Q: The target is the mycobacterial ESX-1 secretion-associated protein EspH: MDNVADLDAVHDYHGHEAVDDDFVFDASDAVDATDEEQTPVIQAINPPGTVAVTAYLGGSVAHVDLDPKVTTLTESQLAEEIRVVAGVAAKRASAVVHVGVVNMFVEQGMDLRDARDFVETNMPFATPDQADEADLALIARHSEPED

The starting nanobody, numbered sequentially, is: QVQLVESGGGLVQAGGSLRLSCAASGNISNIILMGWYRQTPGSQRELVATIAVGSAGFAGNTNYVDSVKGRFTISGDNAKNTVYLQMSSLKPEDTAVYYCNLKKLNVNVVVVYDYWGQGTQVTVSS

Predicted starting complex, target first:
């Protein structure tokens, strides 16, 4: 897992005491990422378990783990599999951000339905349903032969 | 970092109007909310109004504290990265230091960082 970079872990310093908003919100981490102060990450794994991609919540790849069985693939096939799994990881990460931003708007007084509509319409974050669709597409990719 | 420059405060008679402005500059990416808060001596800073900000700029999603509804209007100008608070039908109890606030999202940890202006005094005399 993950991590929390040294952010404003801090004490939420943007205004000092006169400002009273001093918590760090970490949607992916309801866990106590004991964290070793790592930035939160999301992992996607293909159905055979041979390619795992770990991405930061912003969508960039933190690392890729490959099982030795990937050597049964051509370089081109392996490259494509990594790209697809990384896309799923990024989509899931984006959906985590989506939920977190919705929660922040609700905390600021926006009605939940309005917050969901605003984020979906006006921000570039995937919905949880879109992430679920990406997961299913990855599963389907391994259920039928493709040319 | 973000800089917020406020203007428009001053003295006004009860029943009068003022328009506060807050111009944002610097690294203004990932702003999700801007707004106005106010504070009187001895009290905590209280929310007055907010406006949501999306990828295309200021949206029509606004929120107000009950005591100013119908009298104050928050709006934004995307071209100037400026938010306004139009205050009408001012009352002595609106007297306070008004602060511009900007909330910026750090996507990687899903944390909102607050940025504040220096504050501008609004004084409403009876």
């Amino acid at each position: 897992m993950d991590n929390v970079a040294d952010l404003d872990a801090v004490h939420d310093y943007h205004g000092h005491e006169a400002v009273d908003d001093d918590f760090v919100f970490d949607a992916s981490d309801a866990v106590d990422a004991t964290d070793e102060e790592q930035t939160p990450v999301i992992q996607a794994i293909n159905p055979p378990g041979t390619v795992a991609v770990t991405a930061y919540l912003g969508g960039s790849v933190a690392h890729v783990d490959l099982d030795p069985k990937v050597t049964t693939l051509t370089e081109s096939q392996l490259a494509e599999e990594i790209r697809v799994v990384a896309g799923v990881a990024a989509k899931r990460a984006s959906a985590v951000v989506h939920v977190g931003v919705v929660n922040m708007f609700v905390e600021q007084g926006m009605d939940l339905r309005d917050a969901r509509d605003f984020v979906e319409t006006n921000m570039p974050f995937a919905t949880p349903d879109q992430a679920d669709e990406a997961d299913l597409a990855l599963i389907a990719r391994h259920s039928e032969p493709e040319d | 970092q973000v800089q917020l420059v406020e203007s428009g405060g001053g003295l006004v008679q009860a029943g009068g109007s003022l328009r506060l402005s807050c111009a944002a500059s610097g690294n203004i990416s990932n702003i999700i909310l801007m707004g106005w808060y106010r504070q009187t001596p001895g009290s905590q800073r209280e929310l007055v109004a907010t406006i949501a900000v999306g990828s295309a700029g200021f949206a029509g999603n606004t929120n107000y504290v009950d005591s100013v509804k119908g009298r104050f209007t928050i709006s934004g100008d995307n071209a100037k990265n400026t938010v306004y608070l139009q205050m009408s039908s001012l009352k002595p109890e609106d007297t306070a230091v008004y602060y511009c606030n900007l909330k910026k999202l750090n996507v990687n940890v899903v944390v909102v960082y607050d940025y504040w202006g220096q504050g501008t005094q609004v004084t409403v005399s009876s």

A: All structures and binding outcomes here come from computation, not experiment.

Q: What do p.Lys103Arg and p.Asn108Glu do in the binder's CDR3?

A: They are predicted to be harmful, so the starting design remains the current lead. Arg103 hydrogen-bonds to target Gln108, where lysine packed, and Glu108 keeps the bond to target Gly58's backbone. The binder shifts, but these contacts don't explain the decline.

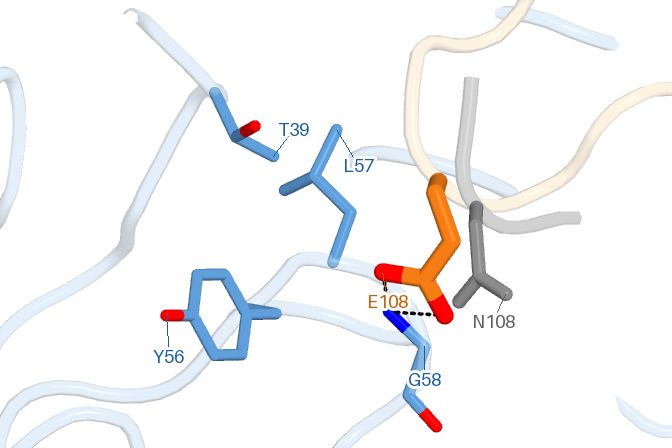
Mutation p.Asn108Glu by target Gly58, with the old side chain gray, the new orange and target residues blue. Throughout, dashed lines are the polar contacts of just the one model drawn; only those that persist from model to model count as bonds in the text.

Q: And p.Asn108Phe with p.Val109Ser?

A: This step is also predicted to be harmful. Phe108 trades the hydrogen bond for packing against target Phe25 and Thr39, while Ser109 only grazes target Pro40, where valine rested. Either loss could matter.

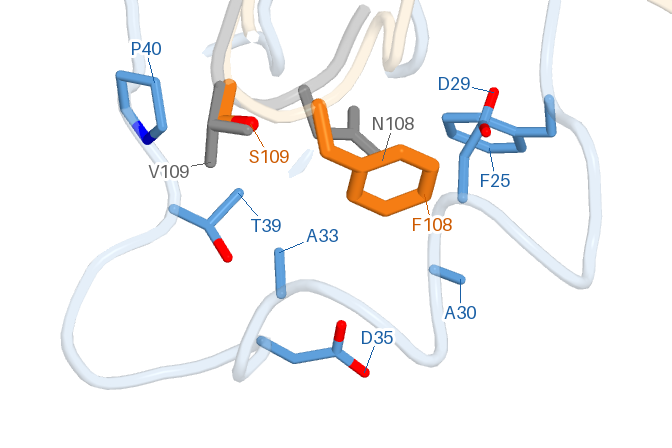
Mutations p.Asn108Phe and p.Val109Ser near target Phe25, Thr39 and Pro40, old binder overlaid on the new pose.

Q: What about p.Ala59Gly in CDR2 with p.Val107Met in CDR3?

A: The prediction is very harmful, with no reliable pose. Ala59 lay against target Phe118, and Val107 against target Val97 and Phe125. Glycine removes a methyl group, and the longer methionine may fit poorly.

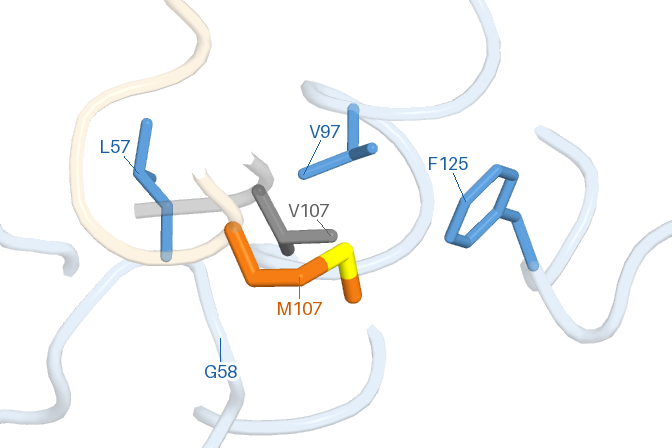
Mutation p.Val107Met by target Val97 and Phe125.

Q: And p.Val53Ile in CDR2 with p.Val107Ile?

A: Predicted to be helpful, this pair becomes the current lead. The pose moves, but Ile53 still brushes target Phe118 and Met123, and Ile107 still meets target Val97 and Phe125. Isoleucine keeps valine's branching and adds a carbon, perhaps filling space better at either site.

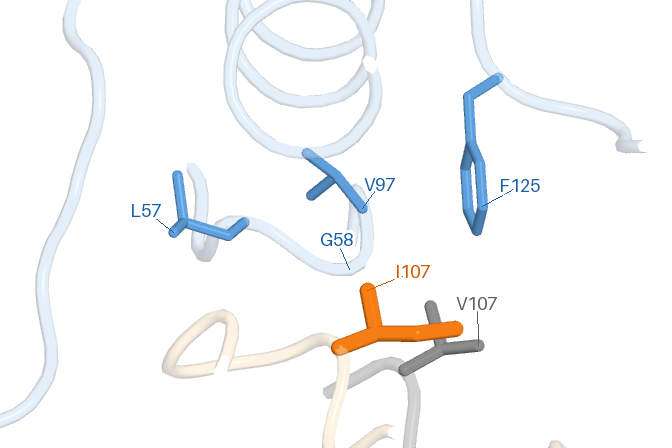
Mutation p.Val107Ile by target Val97 and Phe125.

Q: How do p.Val110Lys and p.Tyr115His fare in CDR3?

A: They are predicted to be very harmful, leaving the binder's placement uncertain. Val110 sat against target Val97 and Gly100, a nonpolar helix surface that probably suits a charge poorly. Tyr115 had no consistent contact.

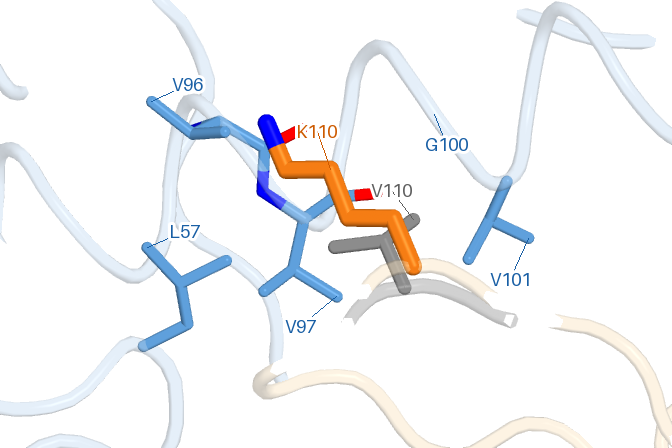
Mutation p.Val110Lys, overlaid on the earlier pose, by target Val97 and Gly100.

Q: What of p.Lys104Asn with p.Ile107Ser?

A: This CDR3 step is predicted to be very harmful. Binder position 104 has no lasting contact either way. In a shifted pose, Ser107 keeps target Val97 and gains a backbone-to-backbone bond with target Gly58, but loses target Phe125. The bond may not repay the lost hydrophobic packing.

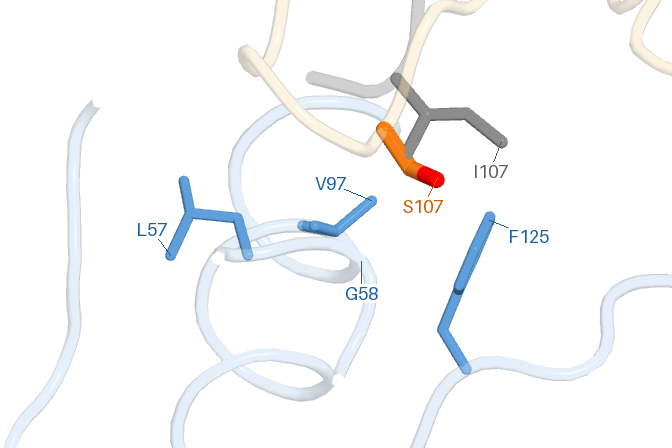
Mutation p.Ile107Ser by target Gly58, Val97 and Phe125.

Q: And p.Ile32Thr in CDR1 with p.Asp114Val in CDR3?

A: They come out as very harmful in the prediction, and no dependable pose emerges. Ile32 contacted target Met104 and Met123, and Asp114 target His11. Threonine may be too polar for the methionines, while valine removes a charge beside the histidine.

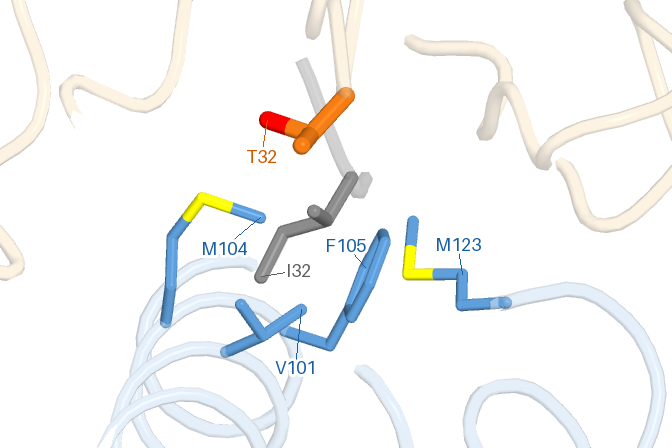
Mutation p.Ile32Thr by target Met104 and Met123.

Q: What if p.Ile32Thr comes with p.Ala59Phe?

A: That too is predicted to be very harmful. Thr32 retains both methionine contacts, but binder residues 59 and Asn61 lose target Phe118. The bulky ring may force the accompanying shift. New packing of binder Phe58 on target Asn122 and binder Val109 on target Pro40 apparently cannot compensate.

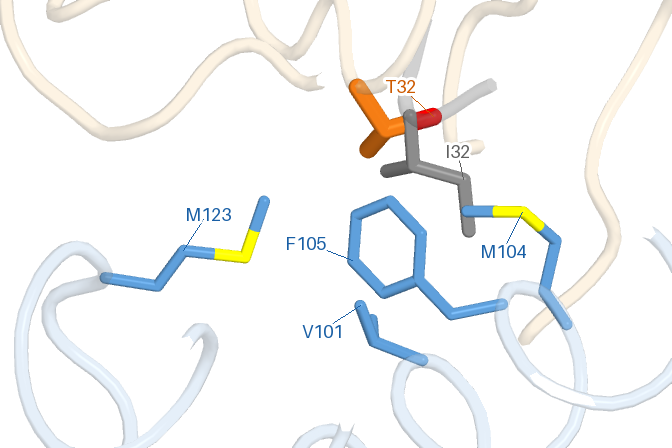
Mutation p.Ile32Thr among target Val101, Met104, Phe105 and Met123.

Q: How about p.Asn106His and p.Asn108Leu in CDR3?

A: The pair is predicted to be harmful. Binder position 106, previously free, now skims target Val31. As the binder moves, Leu108 meets target Phe25 but gives up the bond to target Gly58, which may be worth more.

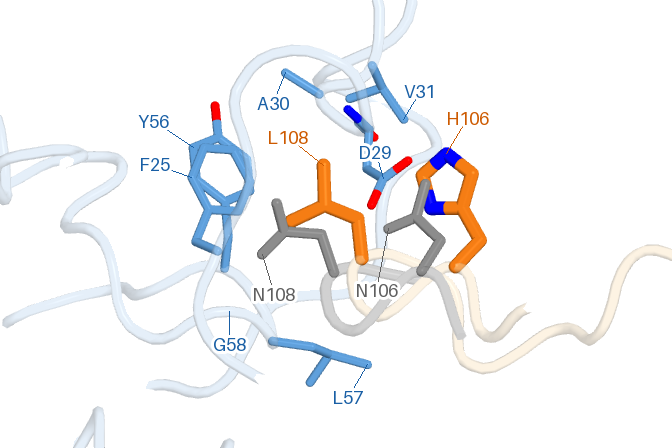
Mutations p.Asn106His and p.Asn108Leu near target Phe25, Val31 and Gly58.

Q: And p.Ala52Ile in CDR2 with p.Asn108Val?

A: A very harmful result is predicted, without a trustworthy pose. Ala52 nestled against target Phe105 and Phe118, where isoleucine may be too large. Valine's side chain also cannot hydrogen-bond to target Gly58.

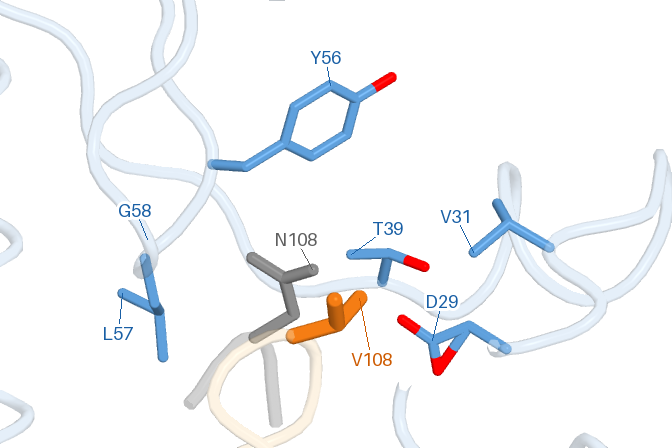
Mutation p.Asn108Val, overlaid on the earlier pose, by target Gly58.

Q: What do p.Ser55Ala in CDR2 and p.Ile107Arg do?

A: Together they are predicted to be very harmful, and the pose is unresolved. Ser55 made two hydrogen bonds to target Asn122's backbone, and alanine lacks its hydroxyl. Arginine would bring charge to the hydrophobic target Val97 and Phe125.

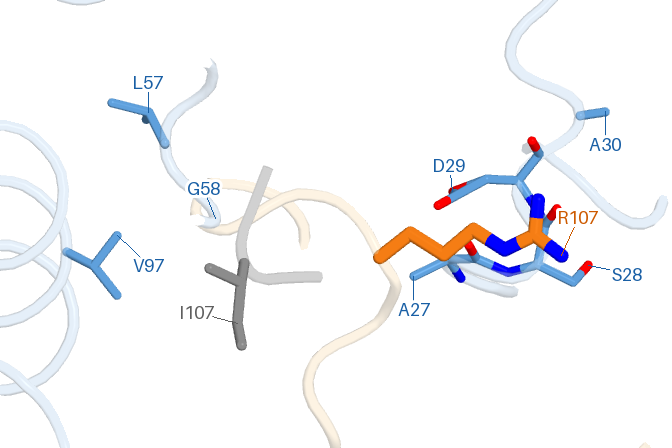
Mutation p.Ile107Arg, overlaid on the earlier pose, by target Leu57 and Val97.

Q: And p.Leu105Trp with p.Tyr115Val in CDR3?

A: This step is predicted to be very harmful, with no settled placement. Leu105 fitted against target Val101 and Phe125, where tryptophan may lack room. Tyr115 had no regular partner, though it could support the loop.

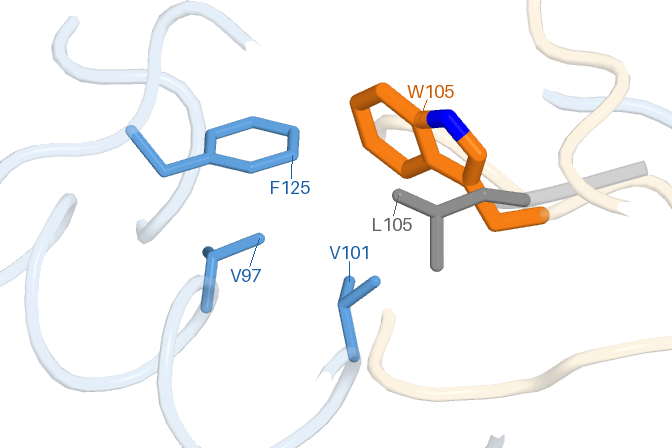
Mutation p.Leu105Trp, overlaid on the earlier pose, by target Val101 and Phe125.

Q: What about p.Ala56Arg in CDR2 with p.Val109Arg?

A: These are predicted to be helpful and join the current lead. Arg56 gains a faint touch on target Val19, and Arg109 extends valine's light contact with target Pro40 to Gln38 and Thr39. The benefit may be indirect: in the shifted pose, binder Asn30 and Ile32 pack against target Phe23, and Asn30 bonds to target Val24's backbone.

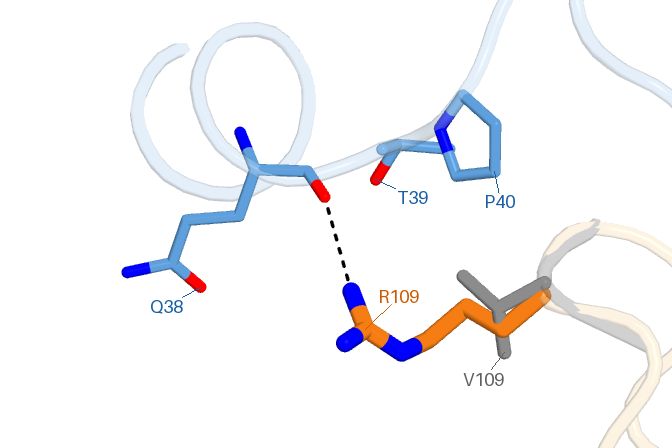
Mutation p.Val109Arg by target Gln38, Thr39 and Pro40, old binder overlaid on the new pose.

Q: And p.Lys103Arg with p.Arg109Tyr?

A: The prediction is very harmful, with no clear pose. Lys103 leaned on target Gln108, while Arg109 only skimmed target residues 38 to 40. Those contacts don't explain so large a drop.

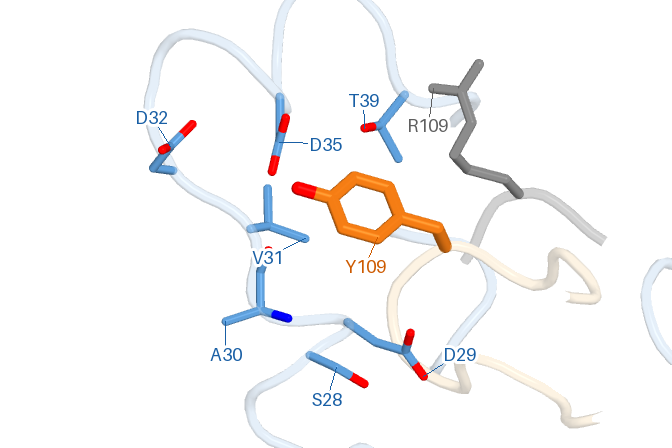
Mutation p.Arg109Tyr, overlaid on the earlier pose, near target Asp32, Asp35 and Thr39.

Q: How do p.Leu33Ile in CDR1 and p.Val112Leu in CDR3 fare?

A: The pair is predicted to be helpful, and the current lead takes both. Ile33 keeps target Phe105 and Gln108, and Leu112 keeps target Met104. Binder Asn61 gains target Met110, while binder Asn30 loses its recent contacts. Reshaped hydrophobic side chains may fit the target helix better, though neither mutation is tested alone.

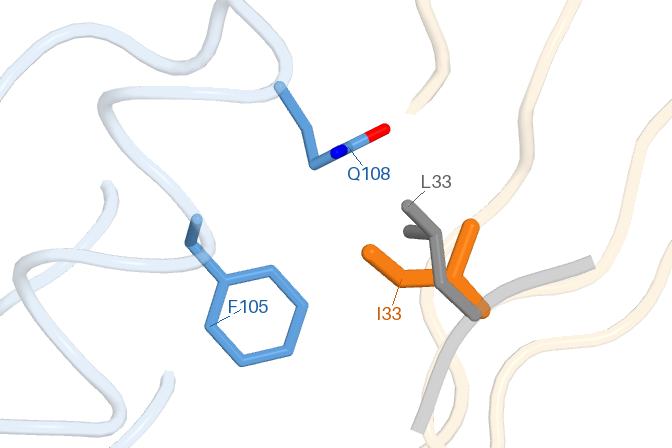
Mutation p.Leu33Ile by target Phe105 and Gln108.

Q: What of p.Ile107His with p.Arg109Ala?

A: They are predicted to be very harmful, and the binder cannot be placed reliably. Histidine's polar ring probably suits target Val97 and Phe125 less than isoleucine does. Arg109 had only glancing contact with target Thr39 and Pro40.

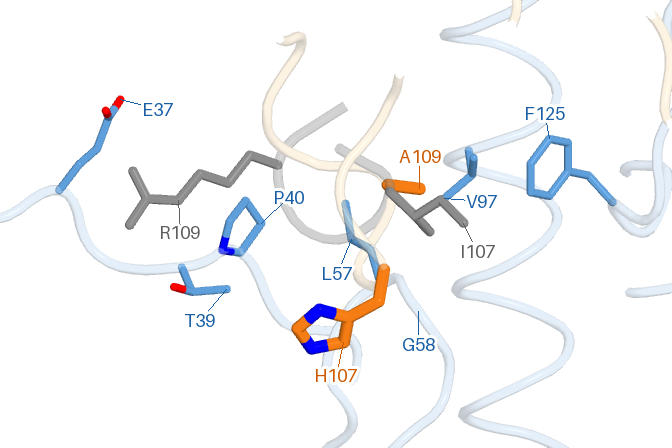
Mutations p.Ile107His and p.Arg109Ala, overlaid on the earlier pose, near target Pro40, Val97 and Phe125.

Q: And p.Gly54Met in CDR2 with p.Leu105Lys?

A: Again the prediction is very harmful, with the pose in doubt. Lysine would put a charge where Leu105 met target Val101, Met104 and Phe125. Methionine adds bulk where Gly54 brushed target Phe118 and Asn122.

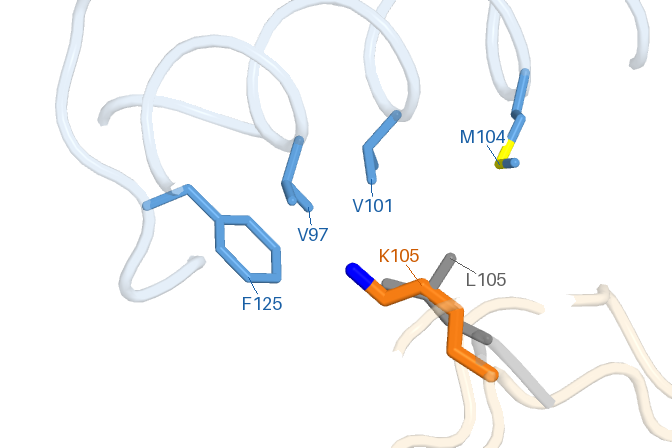
Mutation p.Leu105Lys, overlaid on the earlier pose, by target Val101, Met104 and Phe125.

Q: What if p.Gly54Met comes with p.Ile53Ser?

A: That step is predicted to be very harmful. Ser53 loses isoleucine's light contacts. Met54 presses on target Asn122, while binder Ser55 loses both bonds to that residue and binder Ala59 leaves target Phe118. The added bulk plausibly displaces CDR2.

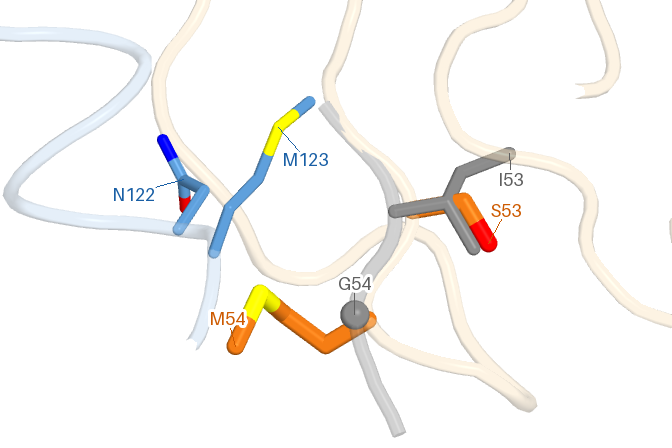
Mutations p.Gly54Met and p.Ile53Ser by target Asn122 and Met123, old binder overlaid on the new pose.

Q: Which design is best overall?

A: The one carrying p.Leu33Ile, p.Val53Ile, p.Ala56Arg, p.Val107Ile, p.Val109Arg and p.Val112Leu is predicted to be far better than the start, with a confidently modelled interface: QVQLVESGGGLVQAGGSLRLSCAASGNISNIIIMGWYRQTPGSQRELVATIAIGSRGFAGNTNYVDSVKGRFTISGDNAKNTVYLQMSSLKPEDTAVYYCNLKKLNINRVVLYDYWGQGTQVTVSS

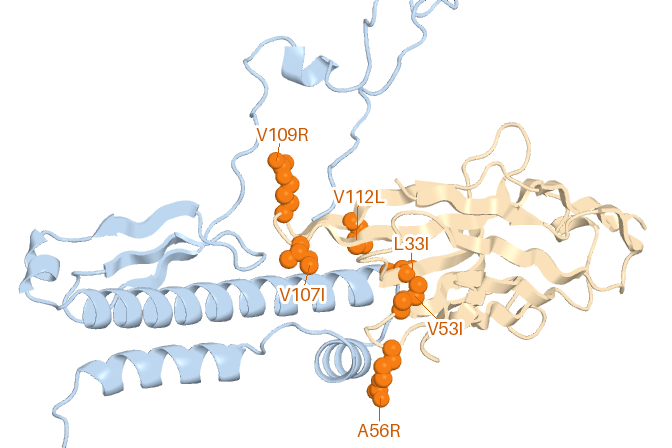
The final complex, with the target pale blue, the binder pale orange and changed side chains as orange spheres.

Q: What does this target want from a binder?

A: The predictions favor medium-sized aliphatic side chains on its hydrophobic surface. Binder Leu105, Ile107, Val110 and Leu112 cover target Val97, Val101, Met104 and Phe125, while binder Ile32 and Ile33 share target Phe105.

They also favor small CDR2 residues near target Phe118, namely Ala52, Gly54 and Ala59. Polar groups anchor the patch: binder Ser55, Asn63 and Asn108 hydrogen-bond to the target backbone at Asn122, Gln108 and Gly58, respectively.

Because the mutations come in pairs, single-position lessons are inferences. Still, the predictions argue against polar or charged residues at binder positions 32, 105, 107 and 110, bulk at 52, 54 and 59, tryptophan at 105, methionine at 107, arginine at 103, and replacing Asn108.